An aspartate lying beside a leucine and an isoleucine on a β-sheet is the most distinctive residue of this site on the ribosomal silencing factor RsfS. The binder was a nanobody, numbered here sequentially along its chain rather than by an antibody scheme. All structures and outcomes below reflect a computer prediction of the interface, and none was measured in a lab.

Target: MTDQTILDLTMVVLDDMKAIDVHAIDVRELTSISDHMIFCTGTSNRHARSIIDRVVERMKEINMPVLGIEGYESGQWVLIDLGDAILHVMLSEVREFYKLEDLWSIGTEFSINEN

Starting nanobody: EVQLLESGGGLVQPGGSLRLSCAASGFIFRLGSMSWVRQAPGKGPEWVSGIGPDGGKTYYADSVQGRFTISRDNSKNTLYLQMNSLRAEDTAVYYCARYPLFAPPFAGFERFVLSRGQGTLVTVSS

Folding the sequences together gives this model.
Amino acid sequence: MTDQTILDLTMVVLDDMKAIDVHAIDVRELTSISDHMIFCTGTSNRHARSIIDRVVERMKEINMPVLGIEGYESGQWVLIDLGDAILHVMLSEVREFYKLEDLWSIGTEFSINEN
Amino acid sequence: EVQLLESGGGLVQPGGSLRLSCAASGFIFRLGSMSWVRQAPGKGPEWVSGIGPDGGKTYYADSVQGRFTISRDNSKNTLYLQMNSLRAEDTAVYYCARYPLFAPPFAGFERFVLSRGQGTLVTVSS
Repeated sequence: MTDQTILDLTMVVLDDMKAIDVHAIDVRELTSISDHMIFCTGTSNRHARSIIDRVVERMKEINMPVLGIEGYESGQWVLIDLGDAILHVMLSEVREFYKLEDLWSIGTEFSINEN
Repeated sequence: EVQLLESGGGLVQPGGSLRLSCAASGFIFRLGSMSWVRQAPGKGPEWVSGIGPDGGKTYYADSVQGRFTISRDNSKNTLYLQMNSLRAEDTAVYYCARYPLFAPPFAGFERFVLSRGQGTLVTVSS
């Protein structure tokens, strides 16, 4: 299963689960940790957990390992490590506060100049 | 729940060495940048060193460059700080701190710190 296939399947799940403001970033040139970072907004902690549950179910159906889940219990910011993709499901307040997507431009300069 | 447990502090003479450890649990360690921050008595916090998620990039404050070495072992979920050539001004409580993926783990980015530990005291005195 290629990283593009994992990305595509994840995006289908996010659409099916009505995740809001889905944004995928190709990070292959920035880090070796993963290929894609995917950000989306859940409308409530239950919605965020339900999105993650469906992603886990879908990956199990295709025998793809889920390497870890963080923040599931609170549902404020749930992160799932799919290896080739990292999915962030965040409540709107959390997403706006951290603005991690914006760091990607700053992180590019940071990665290049910080050795 | 997230835990960061620092250890390895103690009393040491100037010129001596200590190795600090930070045991991490409750989060995906390999996805977090990490730093060490210290706070001397009566002073504000001071960033000391930072390290990227895979350990490939490391950063140091000018005051510790060449004397301290940050490292991590992702298989053991542990962050380290090797402190050599210790000086009296290194006396402080040392804290480990974790960051989200892609947040730079150095001075000026404190708003991104998600967690920090209770600290371990390092005293450098003759």

At the start, CDR1 lay along the target's strands, around that aspartate (Asp81) and Glu70. CDR2 met the target loop carrying Ser32 and Ile33, while CDR3 spread across target Met37, Trp77, the helical stretch around Tyr98, and Phe110 near the C-terminus. All mutations were in the nanobody.

## Round 1: R30T+P100F+R111I

Binder Arg30 had formed a salt bridge with target Asp81 and a hydrogen bond to the Ile33 backbone. Pro100 had rested against target Trp77 and Leu100, and Arg111 had hydrogen-bonded to the target's Phe97 backbone. The variant was predicted to bind worse than the start and could not be placed reliably. Losing either arginine's polar contacts or crowding the proline's spot could explain that.

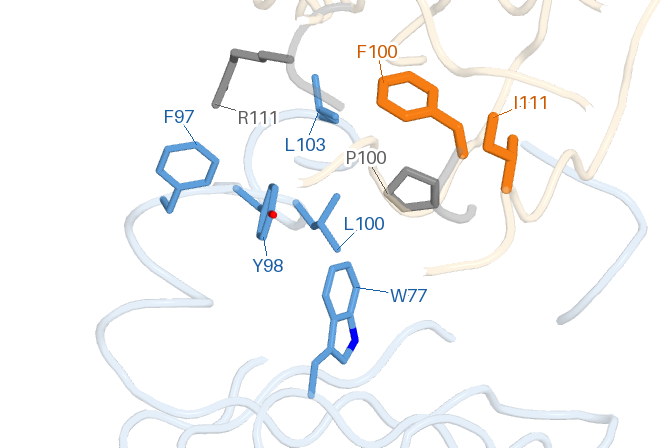
P100F+R111I near target Trp77, Phe97 and Leu100, with old side chains gray, new ones orange and target residues blue. These views use one predicted model apiece and draw its polar contacts as dashes; the description keeps to bonds found in a majority of the models.

## Round 2: I28L+D54A+P105E

Binder Ile28 had lain along target Gly68, Ile69 and Glu70, Asp54 had hydrogen-bonded to target Ser32, and Pro105 had touched target Phe110. Predicted affinity hardly changed, so the starting design stayed. Leu28 kept the backbone hydrogen bond to Glu70 but lost Ile69, Ala54 only grazed Ser32, and neither Glu105 nor its neighbor Phe106 held on to Phe110. Those lost contacts apparently contributed little.

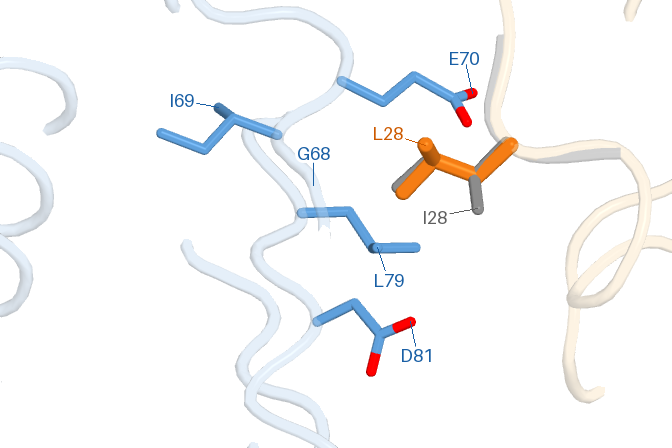
I28L beside target Gly68, Ile69 and Glu70.

## Round 3: D54N+F112W

These mutations replaced Asp54, the partner of target Ser32, and Phe112, which had leaned on target Tyr98 and Leu100. Predicted binding was about the same, and neither was kept. Asn54 preserved the hydrogen bond, while Trp112 touched target Tyr98 and Leu103 and bonded to the Tyr98 backbone. Binder Asn54 and Lys57 also reached target Glu114, and binder Leu114 reached target Trp77. The added contacts brought no evident gain.

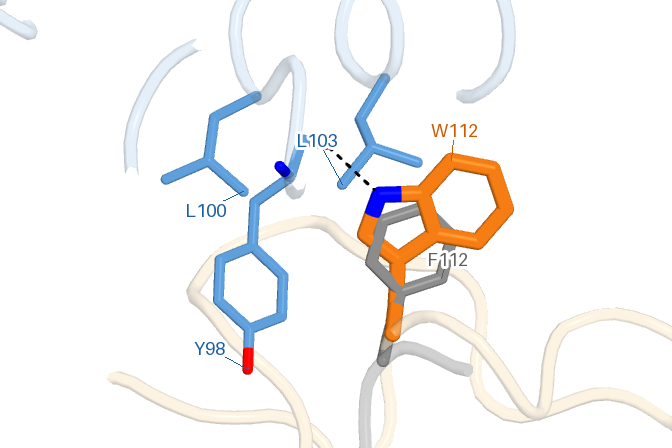
F112W against target Tyr98, Leu100 and Leu103.

## Round 4: R30K+F112E

Lysine replaced the arginine paired with target Asp81, and glutamate replaced the ring on target Tyr98 and Leu100. Predicted affinity decreased, and the binding mode became uncertain. Lysine retains the charge but lacks arginine's flat array of hydrogen-bond donors, and a carboxylate is costly to bury on a hydrophobic surface. Either could have been responsible.

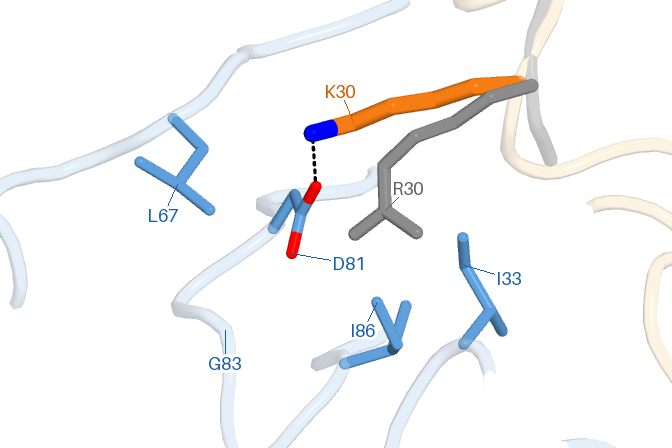
R30K near target Ile33 and Asp81.

## Round 5: F102G+F112R

Two CDR3 rings were exchanged: Phe102, which had contacted target Thr31 and Met37, and Phe112, on target Tyr98 and Leu100. The result was expected to be a weaker binder, with no dependable placement. Glycine probably left a gap and loosened the loop, while arginine brought charge to a largely nonpolar patch, though the two effects were not separated.

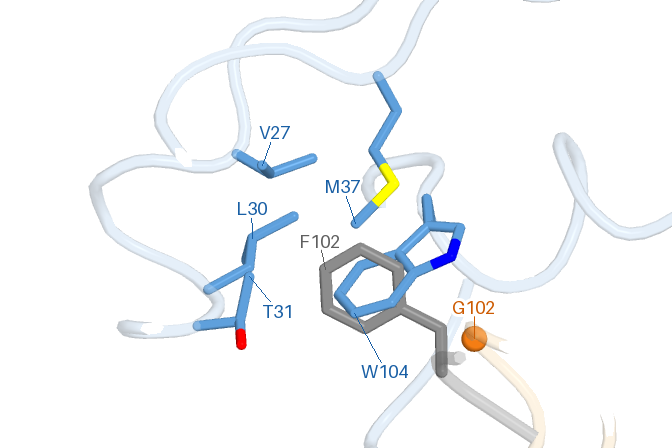
F102G beside target Thr31, Met37 and Trp104.

## Round 6: K57N+F106Y+L114A

Binder Lys57 had lacked a regular partner, Phe106 had touched target Phe110, and Leu114 had touched target Tyr98. Together the mutations were predicted to diminish binding. No trustworthy complex emerged, so the cause stayed open. Trimming Leu114 away from Tyr98 was one plausible contributor.

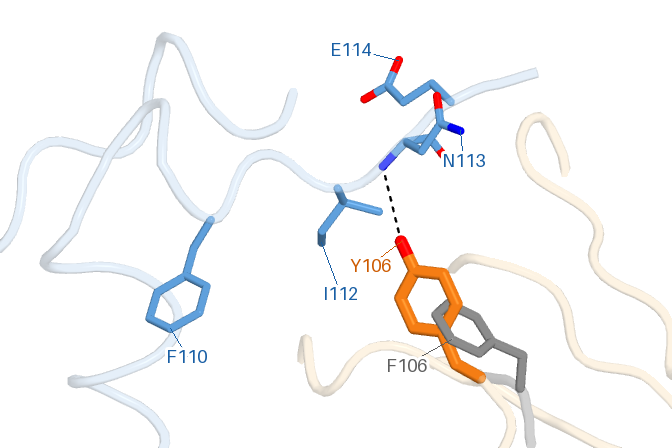
F106Y near target Phe110 and Ile112.

## Round 7: R30N+F112M

Asparagine took the place of Arg30, opposite target Asp81, and methionine that of Phe112, beside target Tyr98 and Leu100. Predicted binding was weaker, and the new contacts could not be assigned. Asparagine is short and neutral, so it cannot form the salt bridge. Methionine is hydrophobic, but may also have been a poor substitute for a rigid ring.

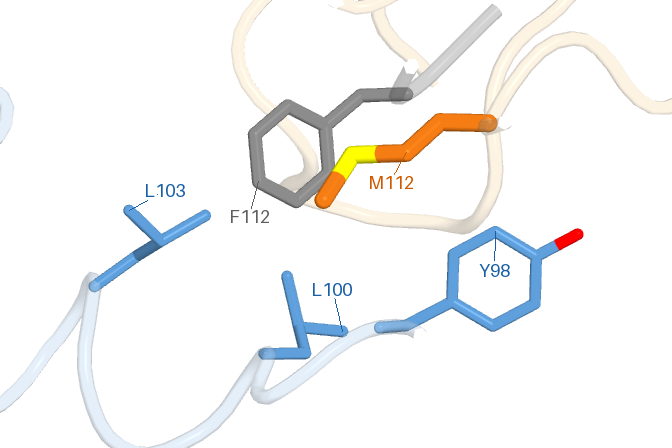
F112M with target Tyr98, Leu100 and Leu103.

## Round 8: I28S

Binder Ile28 had covered the target strand from Gly68 to Glu70, with a backbone hydrogen bond to Glu70. Serine alone was enough to make the design bind worse in the prediction, leaving its position unresolved. Because a glycine leaves the strand's surface exposed, a sizable nonpolar side chain probably helped to cover it and shelter the backbone bond.

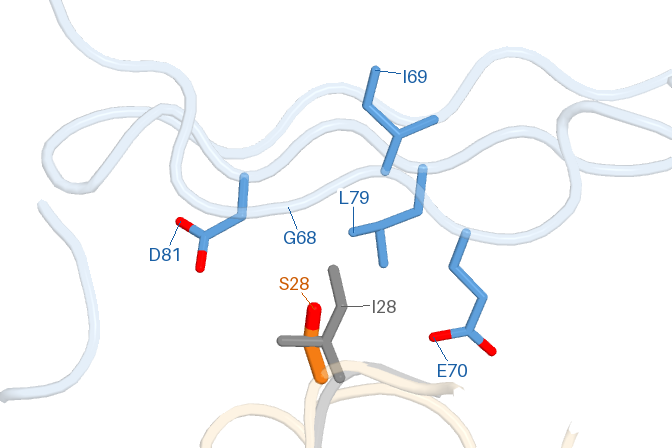
I28S next to target Gly68, Ile69 and Glu70.

## Round 9: K57T

Lys57 in CDR2 had made no lasting contact with the target. With threonine there, predicted affinity was essentially unchanged, and the mutation was dropped. Thr57 found no partner either, but the nanobody shifted, and its Pro105 and Phe106 left target Phe110. As in round 2, those contacts seemed dispensable.

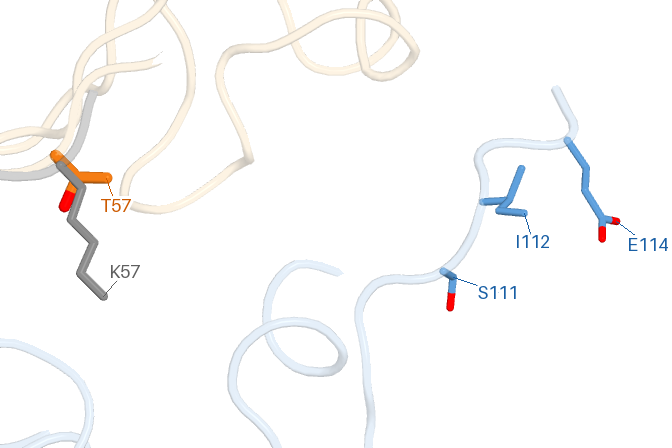
K57T with target Ser111, Ile112 and Glu114.

## Round 10: I28V+Y59F+F112P

Binder Ile28 had sat on the target's Gly68 strand, Tyr59 against target Phe110, and Phe112 against target Tyr98 and Leu100. This combination was predicted to bind worse, so the start remained the best design so far. The modelled complex was too uncertain to interpret. Proline was a reasonable suspect, since it removes the aromatic ring and constrains the backbone, but the other two mutations could have contributed.

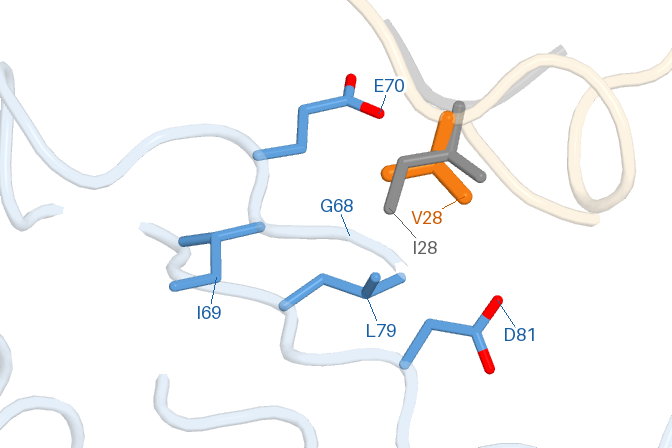
I28V alongside target Gly68, Ile69 and Glu70.

## Round 11: P53A+F102M+F106Y

Binder Pro53 had touched target Ile33, Phe102 had met target Thr31 and Met37, and Phe106 had met target Phe110. Predicted affinity increased, and this became the best design so far. Ala53 retained Ile33, while Met102 kept both partners and added target Trp104. Binder Tyr106 had no consistent contact, and Pro105 lost its own. Flexible methionine may have fitted the hydrophobic patch more closely, but no single mutation could be credited.

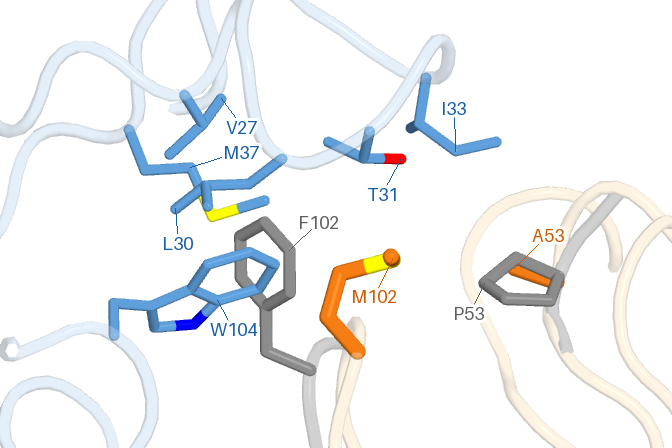
P53A+F102M among target Thr31, Ile33, Met37 and Trp104.

## Round 12: D54F

In the updated design, binder Asp54 had hydrogen-bonded to target Ser32 and rested against Ile33. Phenylalanine made predicted binding far weaker, with no credible placement. Alanine had been tolerated in round 2, so the lost hydrogen bond was an unlikely explanation by itself. More probably the ring was too bulky beside this target loop.

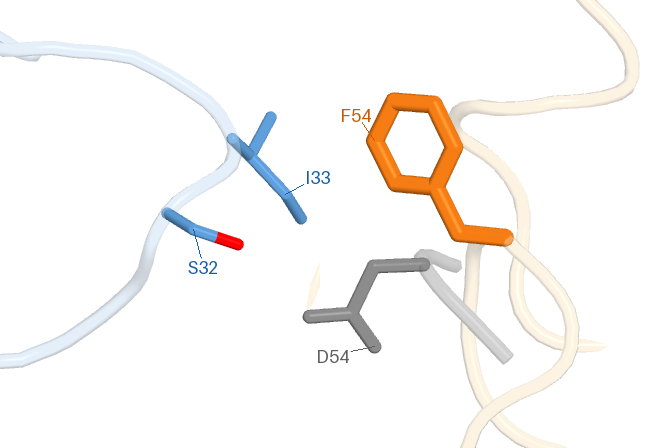
D54F beside target Ser32 and Ile33.

## Round 13: R30L

Leucine replaced binder Arg30, the salt-bridge partner of target Asp81. Predicted affinity decreased sharply, and the nanobody had no well-defined position. This isolated a position that earlier rounds had changed only in combination. A nonpolar side chain likely left the Asp81 carboxylate at the interface without a compensating charge.

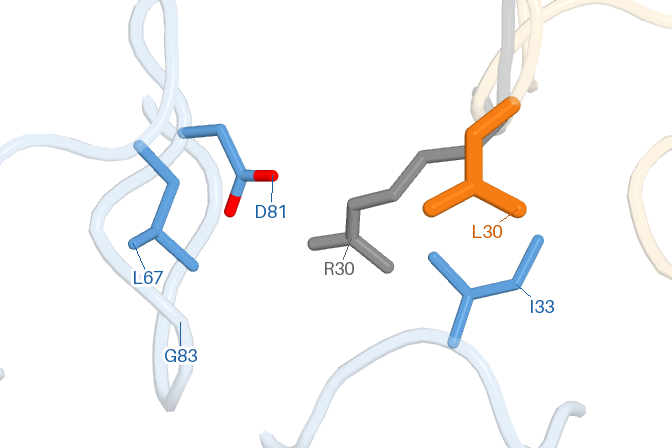
R30L near target Ile33, Leu67 and Asp81.

## Round 14: L101T+M102Y

Binder Leu101 had contacted target Ile33 and Met37, and Met102 had contacted target Thr31, Met37 and Trp104. The pair was expected to bind about as well as the round 11 design and was not adopted. Tyr102 kept the methionine's partners, while Thr101 held only Met37, and binder Asp54 also lost Ile33. This patch appeared to accept varied shapes, although opposing effects could have cancelled.

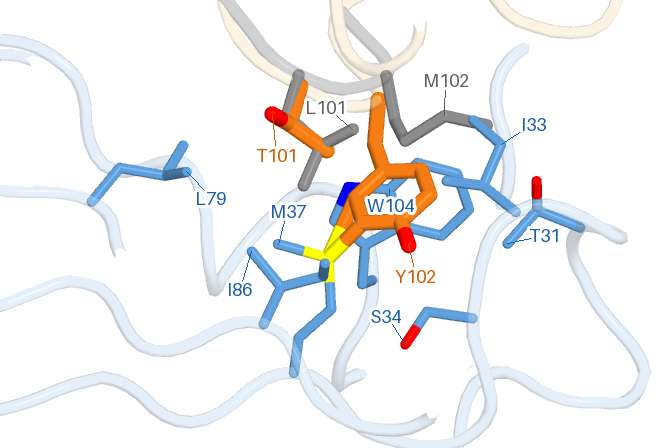
L101T+M102Y among target Thr31, Ile33, Met37 and Trp104.

## Round 15: R30M

Binder Arg30, still paired with target Asp81, was changed to methionine. The variant was expected to be a much weaker binder, and its contacts could not be established. Methionine mimics much of arginine's long stem, which suggested that the charged, hydrogen-bonding tip was what mattered.

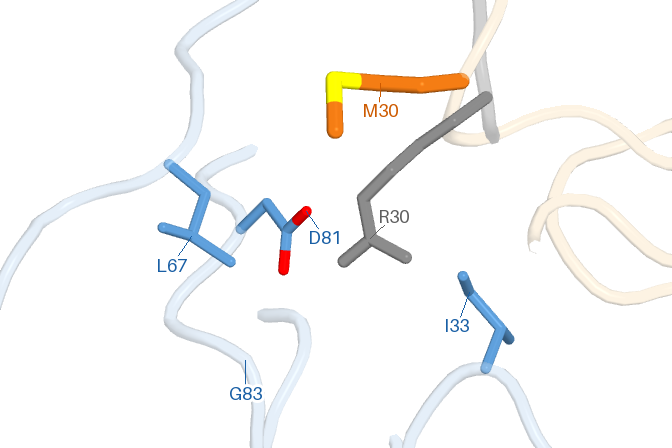
R30M with target Ile33, Leu67 and Asp81.

## Round 16: Y106H+F112Y

Binder Tyr106 had been without a stable partner, while Phe112 had nestled against target Tyr98, Leu100 and Leu103. The mutations were predicted to boost binding, and both were carried forward. Tyr112 kept the same neighbors, His106 made no persistent contact, and binder Tyr59 gained one with target Ile112. Tyrosine may have preserved the ring's fit while offering a polar edge to water, but the contacts did not clearly explain the gain or show which mutation supplied it.

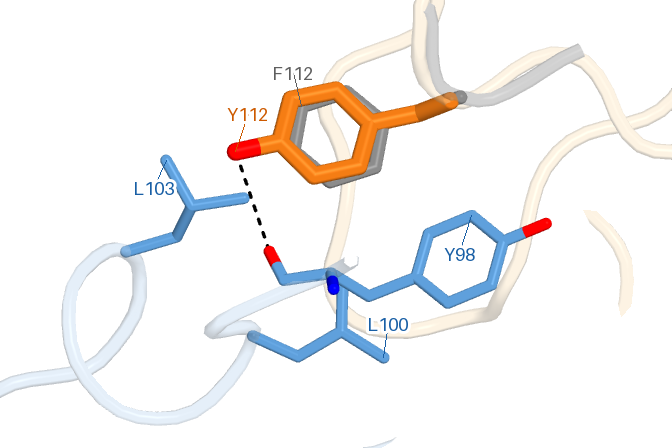
F112Y against target Tyr98, Leu100 and Leu103.

## Round 17: L101V

Binder Leu101, lying against target Ile33 and Met37, was shortened to valine. Predicted binding was stronger than for the round 16 design, and the mutation was kept. Val101 touched the same residues, and binder Asp54 lost its contact with Ile33, so the contacts offered no clear reason. A compact, β-branched side chain may have steadied the loop while staying fully nonpolar, unlike the similarly shaped threonine.

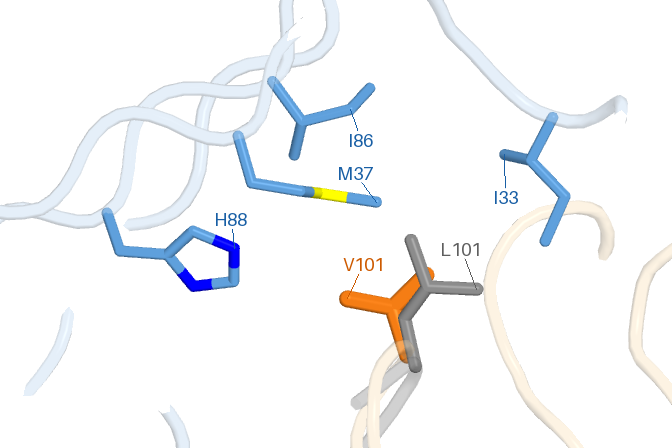
L101V near target Ile33, Met37, Ile86 and His88.

## The final design and the target's preferences

The best design overall came from round 17 and carried P53A+L101V+F102M+F106H+F112Y. It was predicted to bind far better than the start, although its modelled interface was only moderately certain. In that complex, binder His106 and Phe109 both touched target Phe110.

Final nanobody: EVQLLESGGGLVQPGGSLRLSCAASGFIFRLGSMSWVRQAPGKGPEWVSGIGADGGKTYYADSVQGRFTISRDNSKNTLYLQMNSLRAEDTAVYYCARYPVMAPPHAGFERYVLSRGQGTLVTVSS

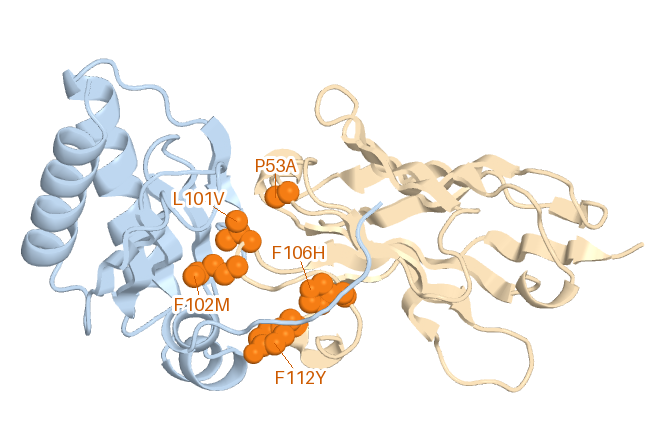
The whole final complex, with the target pale blue, the binder pale orange and the side chains that differ from the start as orange spheres.

The predictions most clearly favored arginine at binder position 30, facing target Asp81. Every variant without it fared worse, and the two single replacements fared far worse. Nearby, position 28 suited isoleucine or leucine over the target's Gly68 strand. Binder Phe27 and Arg98 at target Glu70, and binder Leu31 at target Leu79 and Ile86, also formed part of the interface, but were never varied.

In CDR3, the predictions favored a compact hydrophobic residue at 101, and methionine or an aromatic at 102, both against target Met37. Position 112 suited an aromatic ring on the helical patch around target Tyr98, with tyrosine in the best design. Charged residues, methionine and proline there appeared only in designs with weaker predicted binding, though always alongside other mutations. Binder positions 57, 105 and 106 seemed more forgiving.

The changes to avoid, as far as the predictions went, were removing Arg30, putting a small polar residue at 28, placing a bulky ring at 54 and, less certainly, stripping the large side chain from 102 or the ring from 112.